Researcher: The target is Activator of Hsp90 ATPase homologue 1/2-like C-terminal domain-containing protein.

Target sequence: MEKIKFKTTINATATKVWDVLFGVKSYPIWTAVFAEGSTVETDWKKGSKAIFGDGKGSGMVAVIAENIPNEFMSIKHVGEIKDGKEESHDWGESLENYTLKEKEGHTELTIDMGIIEKWKDYFNETWPKALDKVKELAEKQNEYHVET

Starting minibinder: PFFPSQKAGLILFNLRRATPEQREDFAEFVRRSKGVSDEDKDGLLEIVENNLDSYSDAQVQRALRRFLRELRQASELDEDEIVDEILAILRRR

Backbone model:
Amino acid sequence: MEKIKFKTTINATATKVWDVLFGVKSYPIWTAVFAEGSTVETDWKKGSKAIFGDGKGSGMVAVIAENIPNEFMSIKHVGEIKDGKEESHDWGESLENYTLKEKEGHTELTIDMGIIEKWKDYFNETWPKALDKVKELAEKQNEYHVET
Amino acid sequence: PFFPSQKAGLILFNLRRATPEQREDFAEFVRRSKGVSDEDKDGLLEIVENNLDSYSDAQVQRALRRFLRELRQASELDEDEIVDEILAILRRR
Repeated sequence: MEKIKFKTTINATATKVWDVLFGVKSYPIWTAVFAEGSTVETDWKKGSKAIFGDGKGSGMVAVIAENIPNEFMSIKHVGEIKDGKEESHDWGESLENYTLKEKEGHTELTIDMGIIEKWKDYFNETWPKALDKVKELAEKQNEYHVET
Repeated sequence: PFFPSQKAGLILFNLRRATPEQREDFAEFVRRSKGVSDEDKDGLLEIVENNLDSYSDAQVQRALRRFLRELRQASELDEDEIVDEILAILRRR
């Protein structure tokens, strides 16, 4: 399993960036780049199950490996949903990590994750687009009143 | 959000970057597939053989998902094996 990393600097506090990344209303907006109708079902607490869905019977089963508010989120991928049914997988250390570091009112957001080679080019092109959306949402305060 | 099961999106990504020859090879794969309804084959072939760029990602992904589901249900291959075969066609240089 190969590892990939993406970094962006956002003109917003880590609290705002965190709320955009994991907020109920903002999550489906920035993740739409990967799948329209993206959903998440979790309380985000360390040790909790998380279900990431696409609204069409497919998705990912995960466990929250770590949650340090406004600083670090780690999501361990443990399975799939196919045709509405969960399938467990042993992907080893298949982690999706979000690291936030605030400096002087700006936030450096780093994404790192493990991938299988066939997904590499897809994620290299889609993650930057998703992060551009995260940046857009975090830098615009009134966007919290309008869902798209 | 990493979606290992978002396989229609992966196929579409490669299909939009494929050469005309690779797209024709994929169209032939679709034609030869067994256990897929003529309706779902024809729907996908119309997209691939005409102007692919005229169709939205949602339209193409829906056609791909229907095709993949029927082919998986009709064959001994699992969905990952089917996806790997399709990517071999679309990435062949």

Modeller: All structures and binding outcomes discussed here are computed predictions, not measurements.

Researcher: The first trial makes L87A and R91S in binder helix 5. What happens?

Modeller: The design ranks worse than the start, which remains the running best. Binder Leu87 rests against target Lys118, while binder Arg91 hydrogen-bonds to that lysine's backbone and forms a salt bridge with target Glu117. Neither shorter replacement keeps a steady contact, so either loss could be responsible.

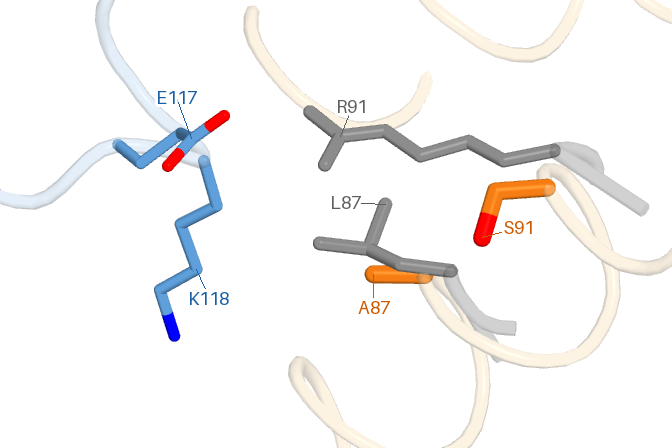
L87A and R91S near target Glu117 and Lys118, with old side chains gray, new ones orange and target residues blue. Throughout, dashed lines are the polar contacts of just the one model drawn; a bond that most other predictions lack is treated as absent in the text.

Researcher: What about E79D and D80G, in the same helix?

Modeller: They rank about the same and are not kept. Glycine removes a negative charge near target Glu80. Binder Asp79 pairs with target Lys82 but also approaches Glu80, so one repulsion may simply replace another.

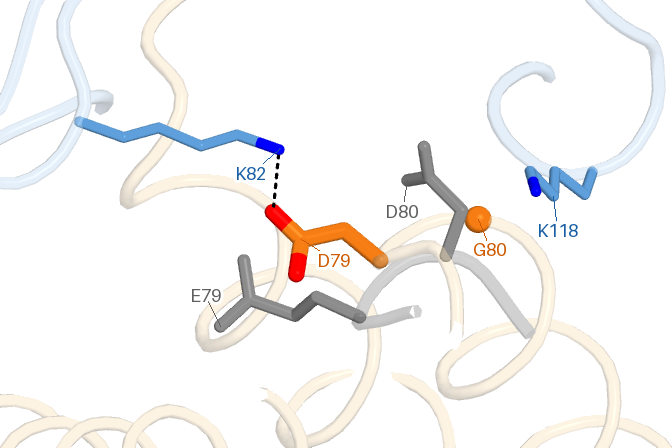
E79D and D80G with target Lys82 and Lys118.

Researcher: And D84A, also in helix 5?

Modeller: It is predicted to bind worse. Alanine cannot form binder Asp84's salt bridge to target Lys118, and binder Arg91 loses its hydrogen bond to that lysine's backbone. This single swap suggests the charge pair helps hold the helix against the target.

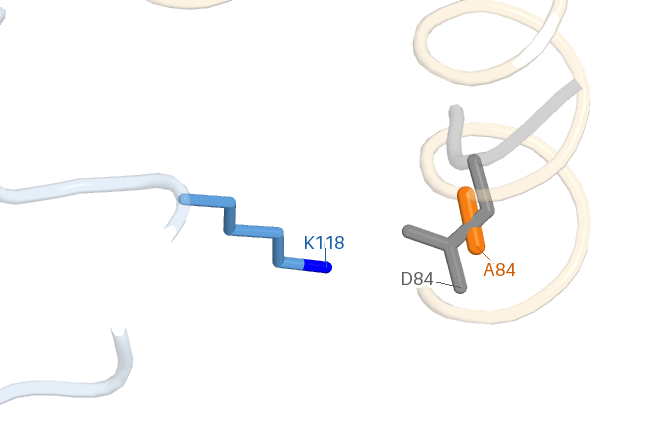
D84A beside target Lys118.

Researcher: How do Q6M in helix 1 and D78S in a loop fare?

Modeller: They rank better, and both enter the running best. Binder Gln6 contacts target Trp119, whereas methionine also reaches target Phe34, Tyr122 and Phe123. A flexible, nonpolar side chain suits such aromatic surroundings. Binder position 78 has no steady contact before or after, making Met6 the likelier contributor, though neither swap is tested alone.

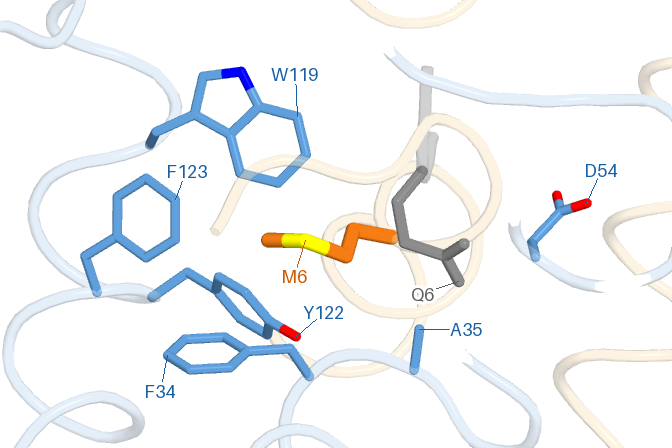
Q6M among target Phe34, Trp119, Tyr122 and Phe123.

Researcher: What do L10I and F13Y do in helix 1?

Modeller: Together they are expected to reduce affinity. Binder Ile10 keeps leucine's contacts with target Trp119 and Tyr122 but loses Lys118. Binder Tyr13 meets the same residues as phenylalanine, which points tentatively to position 10.

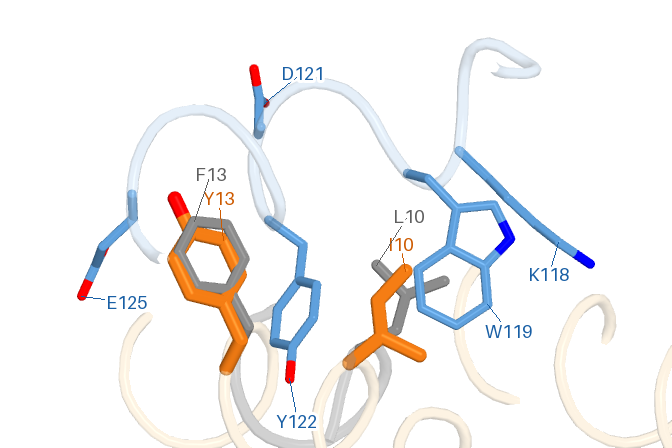
L10I and F13Y with target Lys118, Trp119, Asp121, Tyr122 and Glu125.

Researcher: What does F13H give?

Modeller: The ranking is essentially unchanged, so phenylalanine stays. Histidine still lies against target Tyr122 and Glu125, adding a hydrogen bond to the glutamate while losing contact with target Asp121. Those changes may offset each other.

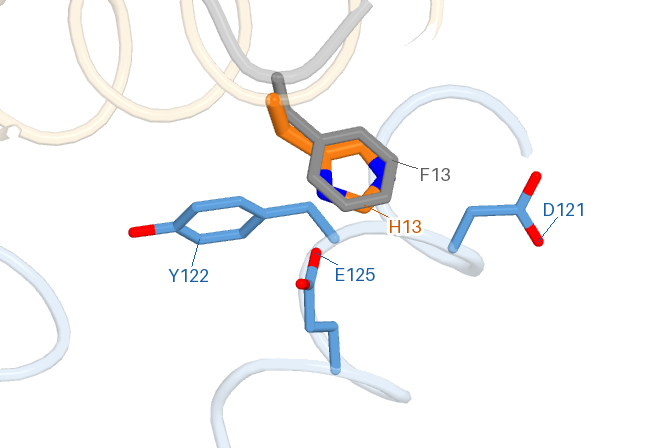
F13H beside target Asp121, Tyr122 and Glu125.

Researcher: And Q73R, in helix 4?

Modeller: It ranks level with the running best and is dropped. Glutamine has no steady partner, while arginine forms a salt bridge with target Asp83. Binder Arg72 already pairs with that aspartate, which may leave little to gain.

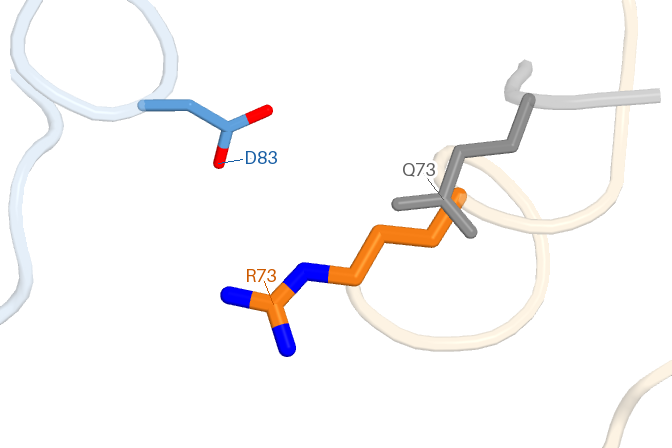
Q73R near target Asp83.

Researcher: What follows from P1Q, at the binder's N-terminus, with D84E?

Modeller: The design ranks lower. Binder Pro1 nestles against target Trp30, Phe34 and Trp127; glutamine only grazes other target residues, including Ile115 and Ile116, and the binder shifts position. Binder Glu84 retains the salt bridge to target Lys118. Losing proline's rigid, nonpolar ring is a plausible cause, but the trial cannot separate the swaps.

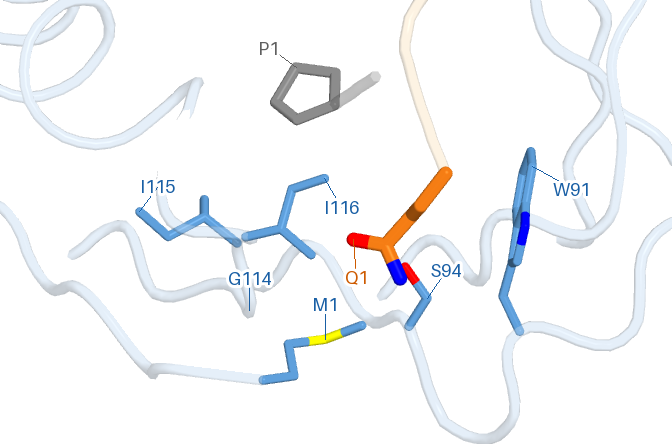
P1Q near target Met1, Ser94, Ile115 and Ile116, with the old binder overlaid on the new pose.

Researcher: How does F13Y do alone?

Modeller: It is predicted to bind about as well, and is not adopted. Either ring contacts target Asp121, Tyr122 and Glu125. The added hydroxyl seems tolerated, strengthening the suspicion that L10I causes the earlier pair's decline.

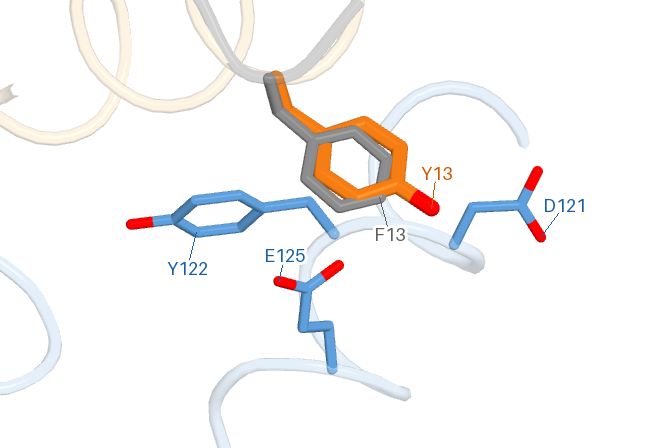
F13Y with target Asp121, Tyr122 and Glu125.

Researcher: What about S5K in helix 1 together with D84W?

Modeller: That design ranks far worse. Binder position 5 trades contact with target Asp54 for Ala35. Tryptophan touches target Lys118 but cannot replace the aspartate's salt bridge. That fits the D84A result, though the new lysine or tryptophan's bulk could add to the penalty.

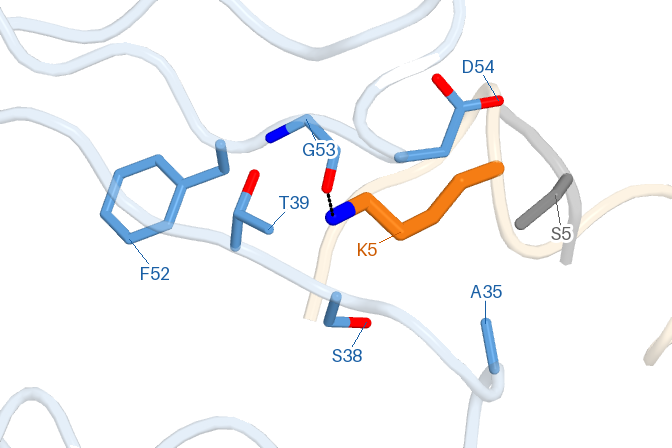
S5K near target Ala35, Ser38, Phe52 and Asp54.

Researcher: And F3N, in the N-terminal loop?

Modeller: This swap is expected to enhance affinity and joins the running best. Phenylalanine touches target Tyr27, Thr31, Phe34, Ala35, Ser38 and Phe52. Asparagine gives up most of those, staying against Phe52 and hydrogen-bonding to Ser38. A smaller amide may suit the space beside the serine's hydroxyl better than a bulky ring, despite touching less of the target.

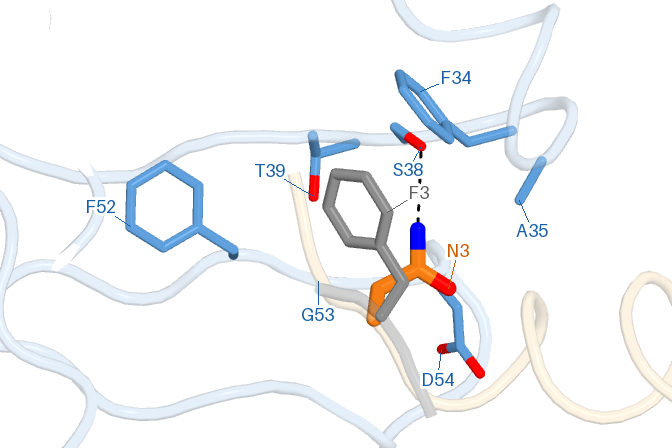
F3N among target Phe34, Ala35, Ser38 and Phe52.

Researcher: From there, what do N3G and the helix 1 swap K7Y do?

Modeller: They leave the ranking much the same, and neither is kept. Glycine loses the hydrogen bond to target Ser38. Tyrosine exchanges binder Lys7's salt bridge with target Glu80 for contact with target Met60, while still meeting Trp119. New packing may compensate for lost polar bonds, or those bonds may contribute little.

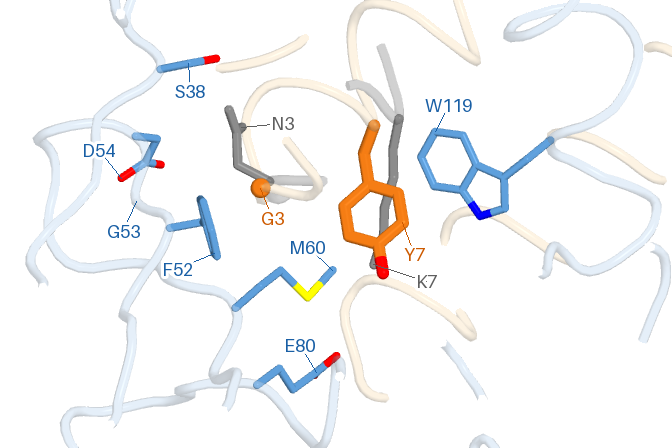
N3G and K7Y with target Ser38, Phe52, Met60, Glu80 and Trp119.

Researcher: What does L10I do by itself?

Modeller: It is predicted to bind worse. Both side chains contact target Lys118, Trp119 and Tyr122, so the contacts do not explain this. Isoleucine branches closer to the backbone and may fit the helix or this surface less comfortably.

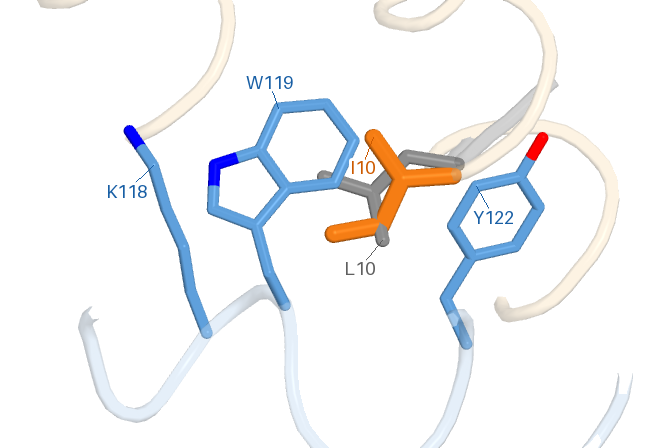
L10I beside target Lys118, Trp119 and Tyr122.

Researcher: And F2M, in the N-terminal loop?

Modeller: Predicted binding hardly changes, and phenylalanine remains. Methionine reaches the same target residues, Met60, His77, Trp119 and Phe123, suggesting that hydrophobic bulk matters more here than an aromatic ring.

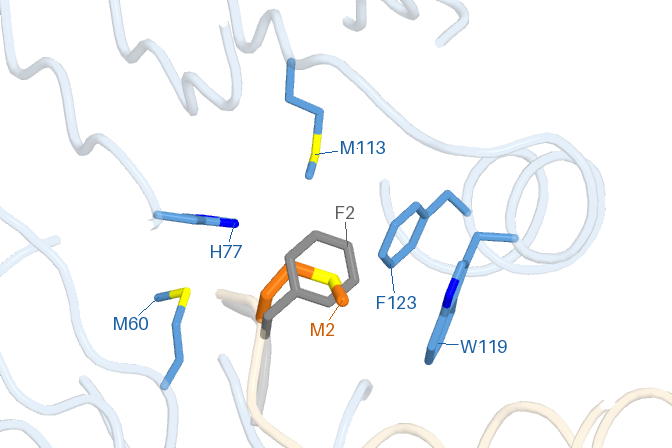
F2M among target Met60, His77, Trp119 and Phe123.

Researcher: How do D80L and L87K fare in helix 5?

Modeller: They rank far lower. Binder Leu80 removes the repulsion with target Glu80 and touches target Trp91. Binder Lys87 keeps leucine's contact with target Lys118 and hydrogen-bonds to its backbone, while binder Arg91 loses its own bond there. A positive charge beside that target lysine may be costly, but neither swap is isolated.

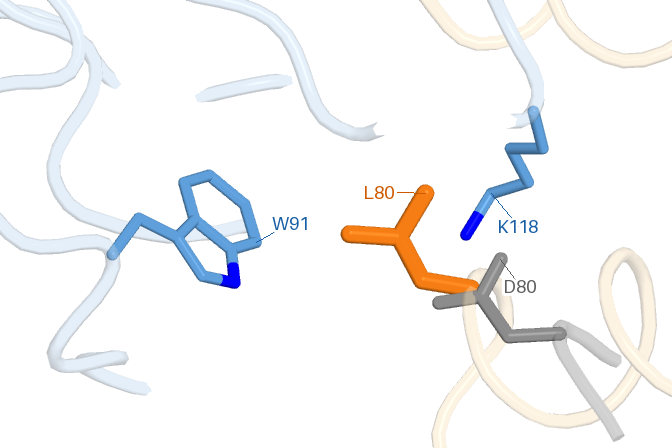
D80L with target Trp91 and Lys118.

Researcher: What if L10I comes with R72Q in helix 4?

Modeller: The combination ranks worse. Isoleucine loses contact with target Lys118, and glutamine gives up the salt bridge to target Asp83. Since L10I ranks lower alone, the value of that bridge remains unclear.

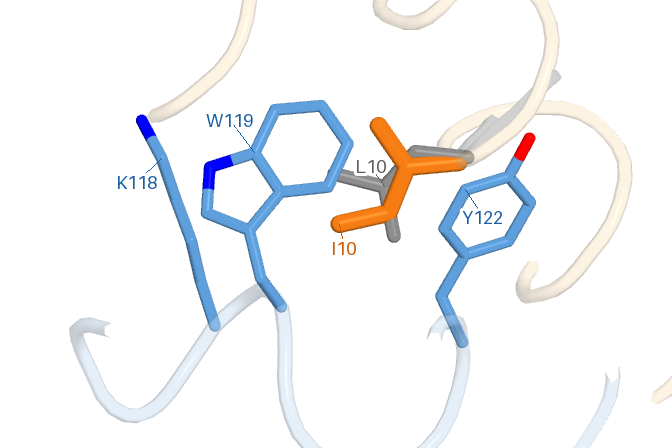
L10I near target Lys118, Trp119 and Tyr122.

Researcher: And A58I in helix 4 with D80T?

Modeller: They rank about the same and are set aside. Binder position 58 only brushes target Glu36 either way, and threonine removes the like-charge pairing with target Glu80. Binder Arg91 trades its backbone bond with target Lys118 for a salt bridge to Glu117, with no evident net benefit.

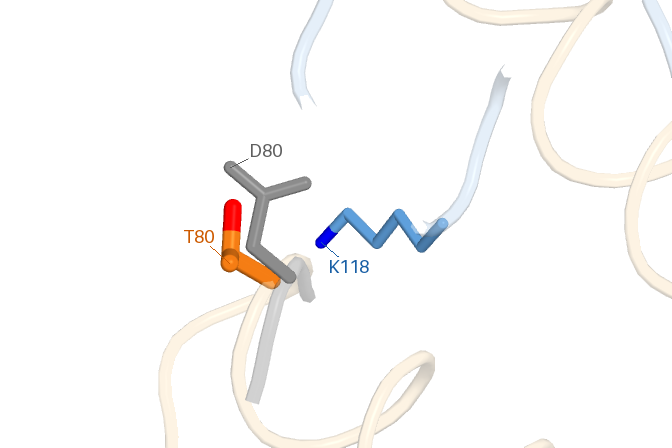
D80T beside target Lys118.

Researcher: Which design is best overall?

Modeller: The one carrying F3N, Q6M and D78S. It is predicted to bind better than the start, and its interface is modelled with confidence.

Its sequence: PFNPSMKAGLILFNLRRATPEQREDFAEFVRRSKGVSDEDKDGLLEIVENNLDSYSDAQVQRALRRFLRELRQASELSEDEIVDEILAILRRR

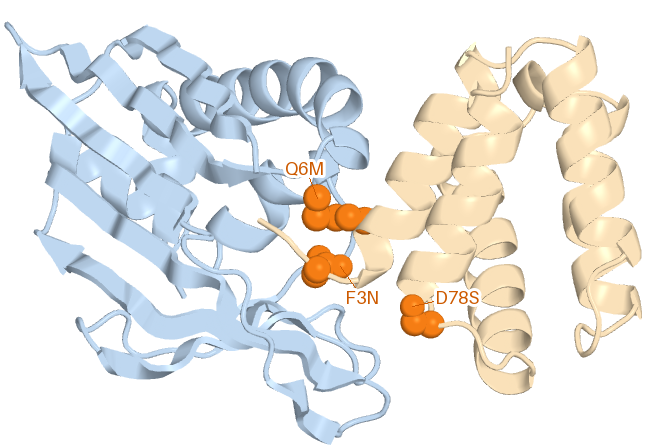
The final complex, with the target pale blue, the binder pale orange and side chains that differ from the start as orange spheres.

Researcher: What does this target want from a binder?

Modeller: The predictions favor nonpolar side chains against the target's aromatic surface around Phe34, Trp119, Tyr122 and Phe123. On the binder, that means Pro1, phenylalanine or methionine at position 2, Met6 and Leu10, although the evidence for Pro1 and Met6 comes from paired swaps. Binder position 3 favors asparagine over phenylalanine, and position 13 accepts phenylalanine, tyrosine or histidine.

Around target Lys118, they favor keeping binder Asp84, together with Leu87 and Arg91. They argue against isoleucine at binder position 10, losing the acid at 84, and combining leucine at 80 with lysine at 87. Adding another salt bridge to target Asp83 or removing the charge of binder Asp80 brings no predicted gain in the designs tried.